Engineer: The target is the spore germination GerAC-like C-terminal domain-containing protein from Paenibacillaceae.

Target sequence: MRKLPLPLMMLLLCWSLCGCWDQRELKNIRMVHTAGIDLLEDNKVRLSVSIPTVKTSFESQGTVITPKVSEVGRSVQEANMNLQKIVSQHMDLRETRILLVNRAFAEKNLYEGLDFFYREAQFPINVYIAVTEQPTQKVVQLDVEDRSLISEYLYDLLKSGEEEGLLPKESPYLIAPVMFAKGIDNVLPYLTPSTIRNRAKIEGLALFHSERMTGRLDELHTRTYVLLKNKKSYGTLTEPIGPNHSFMTFTYITSKHSLKLNTAAPIQADIYTTMHCELIDNPSGIRLEESIMKEMTRELEAILTKRAEETIHKLQEANCDALGIGRFLKAHHPKLWRTLEWSKAYPDIRIRAHMDVRIENHGLLN

Starting minibinder: MKVTKEDYLIAIGSLADFFAERDDELRNRVYEFQDKDSSEEEMREFLKEILEEIKERKDFKILYEYIKNIYLN

Computed backbone of the complex, before any changes:
Amino acid sequence: MRKLPLPLMMLLLCWSLCGCWDQRELKNIRMVHTAGIDLLEDNKVRLSVSIPTVKTSFESQGTVITPKVSEVGRSVQEANMNLQKIVSQHMDLRETRILLVNRAFAEKNLYEGLDFFYREAQFPINVYIAVTEQPTQKVVQLDVEDRSLISEYLYDLLKSGEEEGLLPKESPYLIAPVMFAKGIDNVLPYLTPSTIRNRAKIEGLALFHSERMTGRLDELHTRTYVLLKNKKSYGTLTEPIGPNHSFMTFTYITSKHSLKLNTAAPIQADIYTTMHCELIDNPSGIRLEESIMKEMTRELEAILTKRAEETIHKLQEANCDALGIGRFLKAHHPKLWRTLEWSKAYPDIRIRAHMDVRIENHGLLN
Amino acid sequence: MKVTKEDYLIAIGSLADFFAERDDELRNRVYEFQDKDSSEEEMREFLKEILEEIKERKDFKILYEYIKNIYLN
């Protein structure tokens, strides 16, 4: 009777020999790639980290595993010290690509988390920061695929969101400068659980006034915020316009973006955006003559302008100068700026949006 | 990407805010510079001058990295 087949015995032997080499690599791995900060109901802080390492088990040699460890403290720094007690080598935050905070922490004091992180990570340049509706511990623990790192998944999700017009293209690295400058406030991606298991969804933006989250934009108003904020953006939009109010789909690129201030009281800011739209789907089946195209242009401008004004209203309600109106005023009118308390002035300034839409109809029947 | 004159004005305004509660002498130097009509090159040279003065100050490390990496790279 064969107790073990010869090929199985040879496989077992090969795995055993490779185990010695993996021990050496495991001892050198100490890099944190994803960090999460939770404010708990008892006002304690939980720090959660993922630390990629090479698995050395007999049957899965060479597989990357991600130890996911958490500790609690009375502050972010104390939680970090407690976490260090269970990691056999010094944790190194300098390679962290993703920093998450839960909603409760963001609503209390984002800057406590940022101060800690920048000191411990020695001012990382390439980090995404996001607010999560669910505990950051659960997001760090997501099993996104056997061979995918949670940091890679989250980084690609957020980067794709920027490229598709779902998120502003502002570098997440720039959040530190807002801690020191008045006249601009933070927005951060707001992540929720996806309907797809073990995934996260970009729901929109968390809005900040100084160190505190004070509001949110949903997906629709976030896309519109991107049009107001970015000097250049790309995207796709679908709107019920034209004959029969069919859902017309366009790709667009913005070509001009400007901000004009009138500093007379009340201060008024006018934001101008030019959009070049290419029609890619016309489900109406109706030929688009010049008069219809002009009417569709007016309809699209009206829809986008109204949505932009709703977005601006939500920003002012949150006292969130994410468009940087104050920063622009400070740069161009520093003497006036020194006479203002911007946190009190910003909610009451007038902000208007001017959407200039230009529709092109290439390759379709005129 | 090309750093414009407006970008330099924004950077100089950020210096003013940062120093406002941290260093009266540096704040006043920034205010004095802001009150001049300066060229783009004069603004770039001013930023370099401020960076050189603050590069060894631990309390200004984040400001140093911000200005260096964004406006003077």

Analyst: All structures and binding changes here are computed, and none is confirmed by measurement.

Engineer: What does L63->I + I70->F do in the binder's fourth helix?

Analyst: It is expected to enhance affinity and becomes the template. I63 reaches target F180, where leucine had no steady contact, while F70 trades the target's Y173 and L174 for P172. Both suit nonpolar partners, so either could be responsible.

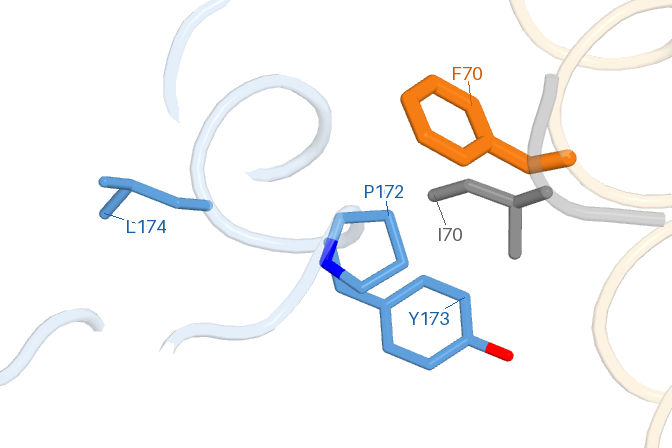
I70->F near target P172, Y173 and L174, with the old side chain gray, the new one orange and target residues blue. In every panel, a dashed line is a polar contact in that particular model; only those that persist from model to model count as bonds in the text.

Engineer: And Y66->M + F70->W, in the same helix?

Analyst: The pair underperforms in silico. M66 keeps target A176 and F180 and adds P177. W70 extends beyond target P172 to Y118, Y173 and A176, and hydrogen-bonds to the F123 backbone. These added contacts leave the decline unexplained.

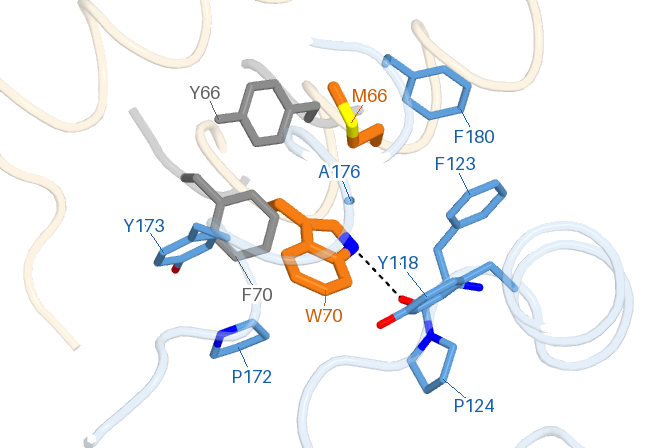
Y66->M + F70->W among target Y118, F123, P172, A176 and F180.

Engineer: What about S14->D in the first helix?

Analyst: That is predicted to be beneficial, and the template adopts it. Serine only grazes target F180, whereas aspartate forms salt bridges with target R327 and K330. A negative charge probably suits this positive patch. Binder Y66 also gains a hydrogen bond to R327.

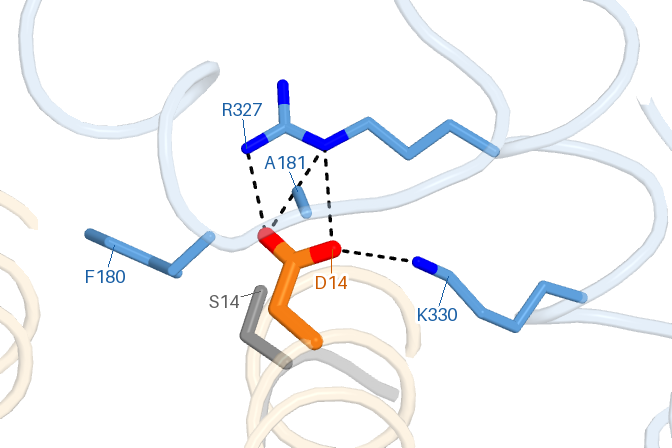
S14->D beside target F180, R327 and K330.

Engineer: How does Y66->L fare?

Analyst: It comes out level in the prediction, so tyrosine stays. Leucine retains target P177 and picks up A176, but loses F180 and the bond to R327. That bond appears dispensable here.

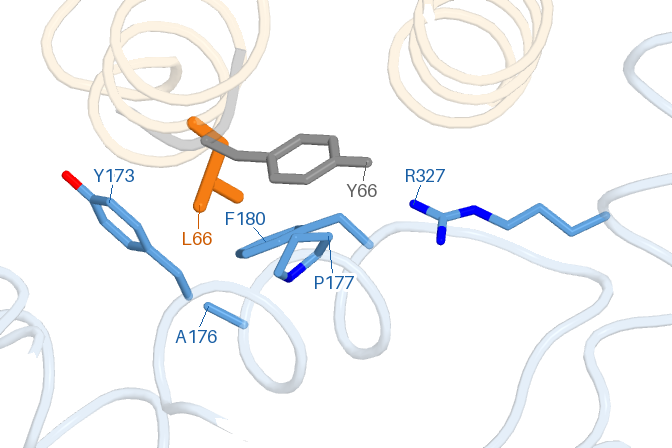
Y66->L near target A176, P177, F180 and R327.

Engineer: Does I62->A, also in the fourth helix, matter?

Analyst: It is predicted to be neutral, and isoleucine remains. The smaller alanine gives up target M179 but still touches F180, suggesting that bulk is optional.

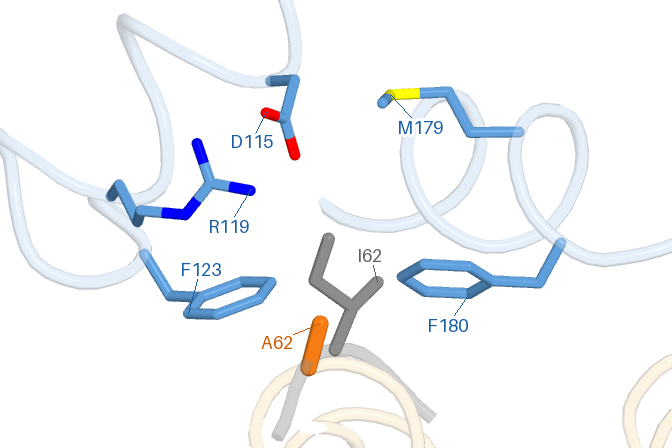
I62->A next to target M179 and F180.

Engineer: And E56->K + I62->F?

Analyst: Affinity is expected to hold steady, so neither is kept. Binder position 56, in a loop, has no lasting target contact either way. F62 adds target Y118, F123 and A176 to M179 and F180, without evident benefit.

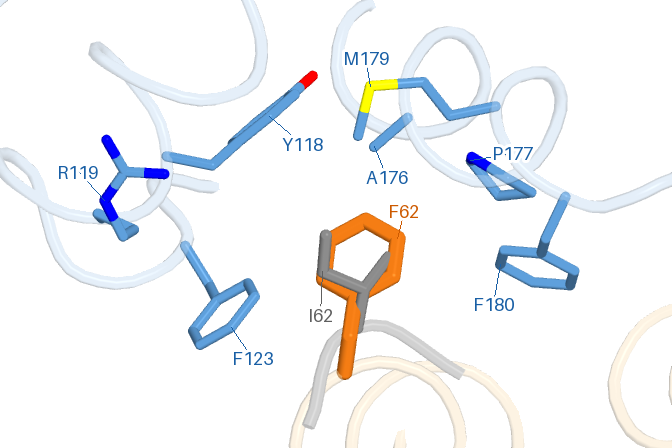
I62->F among target Y118, F123, A176, M179 and F180.

Engineer: What happens with L9->Y in the first helix?

Analyst: This replacement is expected to reduce affinity and is dropped. Leucine merely brushes target A331 and H332, while tyrosine presses against both. The ring may be too bulky there, though the contacts don't establish that.

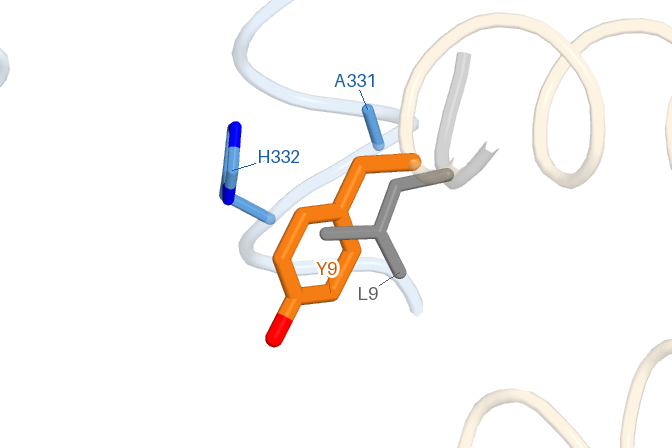
L9->Y against target A331 and H332.

Engineer: How about I10->Y + D17->E, along that helix?

Analyst: The design performs like the template, which stands. Y10 spreads from target R327 onto F328 and A331. E17 loses aspartate's salt bridge to target K330 and its bond to the K182 backbone, but hydrogen-bonds to W337. Gains and losses may cancel.

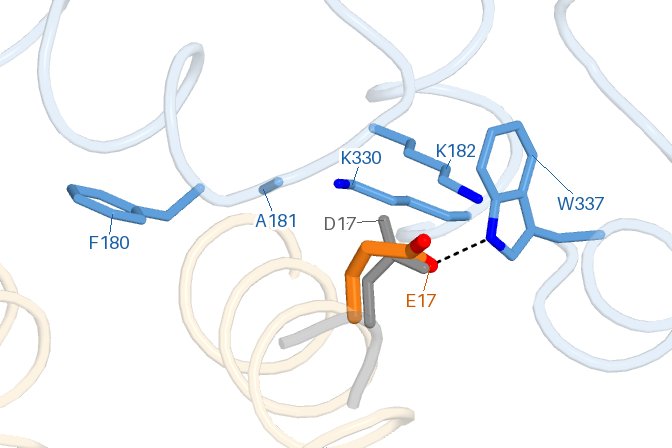
D17->E near target K182, K330 and W337.

Engineer: And I10->Y + G13->W + D35->R?

Analyst: The prediction is neutral, and none carries forward. Y10 again covers target R327, F328 and A331. W13 lies against target K330, A331 and P334, where glycine hardly touched K330, but binder D14 and D17 lose contacts with that lysine. In the second helix, R35 abandons target K335 and R338, plausibly through charge repulsion.

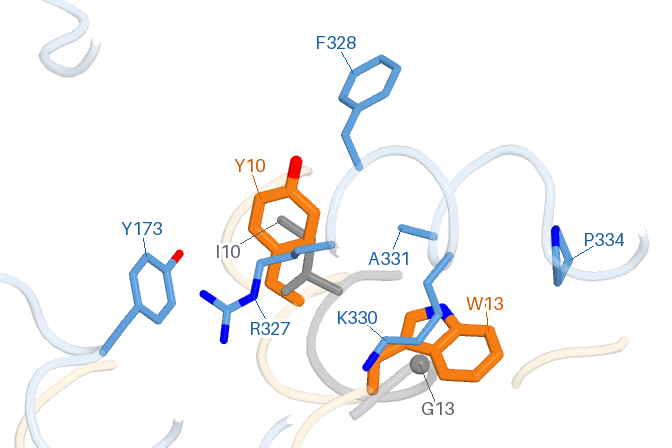
I10->Y + G13->W beside target R327, F328, K330, A331 and P334.

Engineer: What comes of I10->F + E49->K + E65->D?

Analyst: It outperforms in silico and is the new template. F10 keeps target R327 and adds A331. D65, in the fourth helix, stays against target F123 and gains a hydrogen bond to Y118. Position 49, in the third, has no steady contact before or after. Better packing or the new bond could help, but no replacement is tested alone.

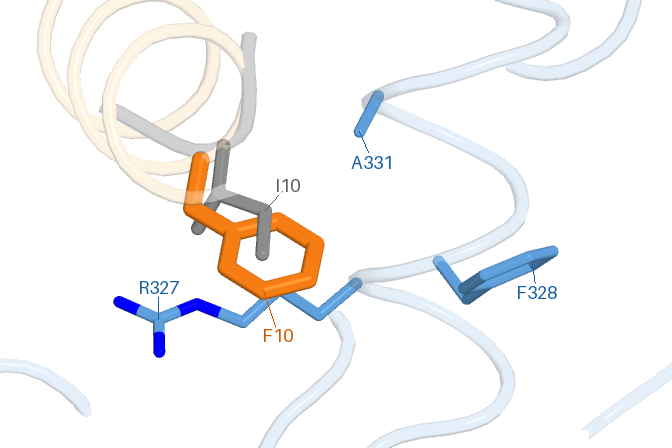
I10->F near target R327, F328 and A331.

Engineer: What is the effect of L9->G?

Analyst: No real change in affinity is predicted, and leucine stays. It rests on target A331 in this template, which glycine only skims. Given the tyrosine result, this position seems to tolerate losing bulk better than gaining it.

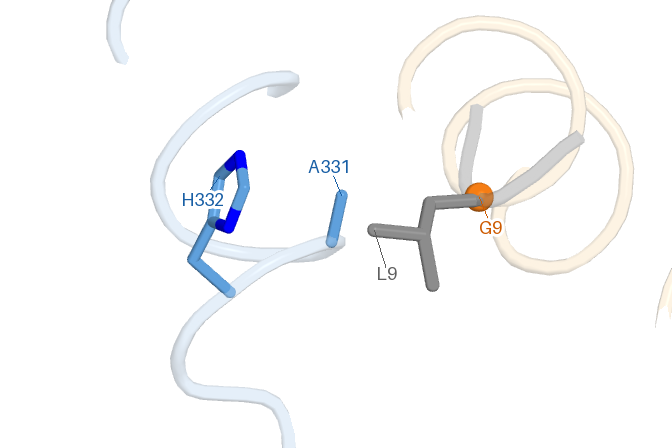
L9->G beside target A331 and H332.

Engineer: And D35->E?

Analyst: It ties in the prediction and is not adopted. The longer glutamate still meets target K335 but loses the salt bridge to R338, which therefore seems to contribute little.

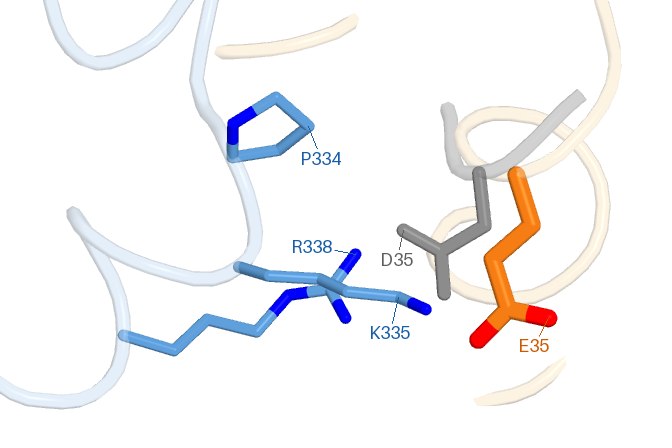
D35->E near target K335 and R338.

Engineer: Where does I62->Y + Y66->V land?

Analyst: It comes out behind in the prediction, leaving the template intact. Y62 keeps target F180 but exchanges Y118, I175 and M179 for F123 and A176. V66 touches only target P177, losing Y173, A176, F180 and R327. Binder D65 also loses its bond to Y118. Poorer filling of this hydrophobic surface may be the cause, but neither replacement can be singled out.

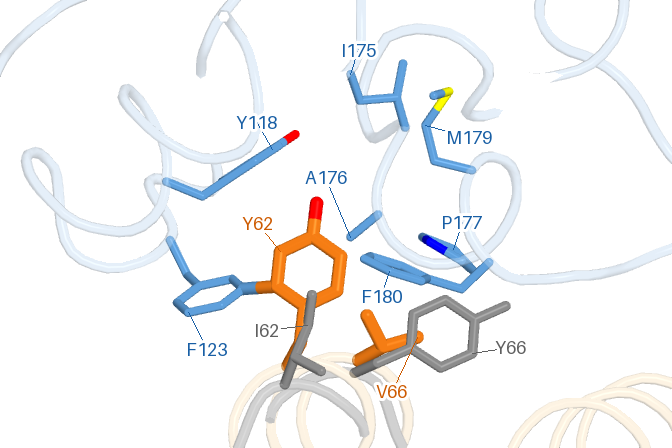
I62->Y + Y66->V among target Y118, F123, I175, A176, P177, M179 and F180.

Engineer: What about Y31->F + D35->N in the second helix?

Analyst: They are predicted to be neutral and are left out. F31 preserves the packing and backbone hydrogen bond with target R338, while N35 swaps the salt bridge to it for a hydrogen bond. Apparently neither the hydroxyl nor the charge is essential.

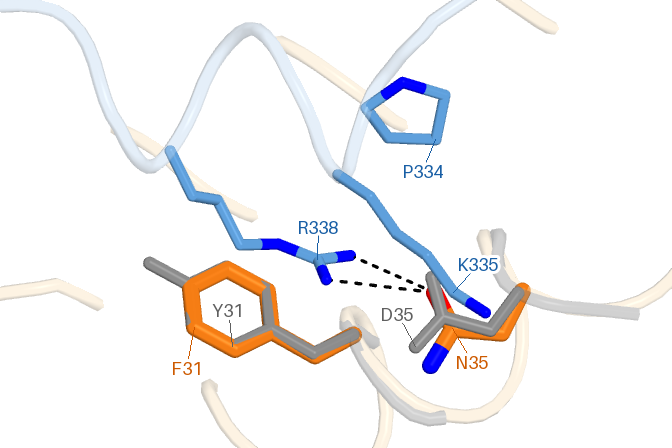
Y31->F + D35->N beside target K335 and R338.

Engineer: And E6->W + F10->D + G13->Q in the first helix?

Analyst: This is predicted to be strongly deleterious and is discarded. In the template, E6 touches target F328 and hydrogen-bonds to H332, F10 covers R327 and A331, and G13 grazes K330. The new design cannot be placed reliably, so its contacts are unknown. Putting a charge where F10 packed might contribute.

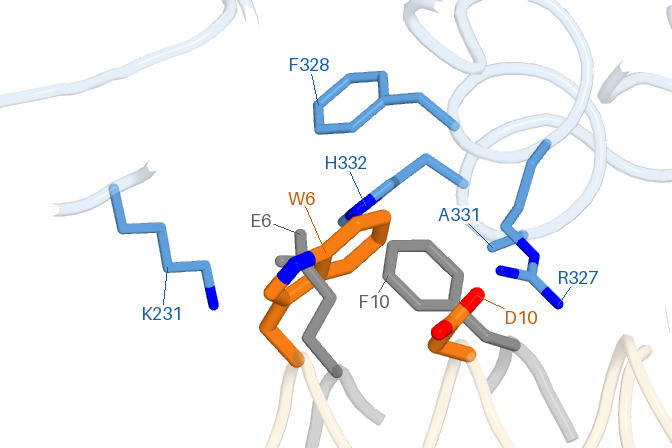
E6->W + F10->D near target R327, F328, A331 and H332.

Engineer: Which design is best overall?

Analyst: The one carrying I10->F + S14->D + E49->K + L63->I + E65->D + I70->F. It comes out far ahead of the start in the prediction, with a confidently modelled interface.

Final sequence: MKVTKEDYLFAIGDLADFFAERDDELRNRVYEFQDKDSSEEEMREFLKKILEEIKERKDFKIIYDYIKNFYLN

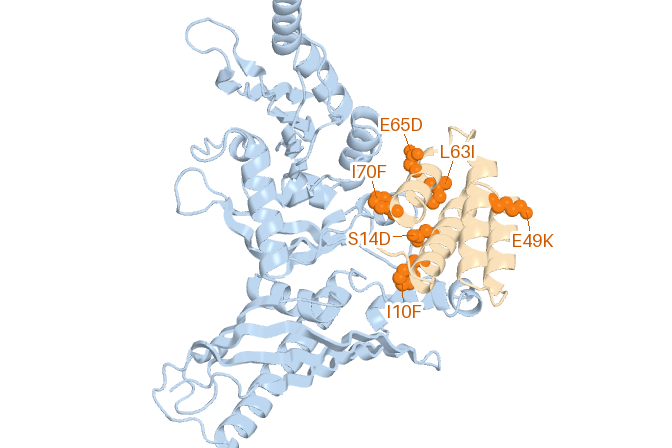
The whole final complex, with the target pale blue, the binder pale orange and side chains differing from the start as orange spheres.

Engineer: So what does this target want from a binder?

Analyst: The predictions favor acidic residues facing its basic patch. Binder D14, against target R327 and K330, is the clearest case, with D17 also reaching K330 and E21 pairing with K182. They also favor nonpolar packing: binder F18, I62, I63 and Y66 around target F180, F70 on P172, and F10 on R327 and A331. Binder D65 offers a polar partner for target Y118, though it, F10, I63 and F70 gain support only in combinations.

Binder positions 31 and 35 accept conservative changes, and 62 accepts alanine or phenylalanine. The predictions argue against tyrosine at 9 and against the combinations M66 with W70, Y62 with V66, and especially W6 with D10 and Q13. Extra contact alone is no reliable guide to better predicted affinity.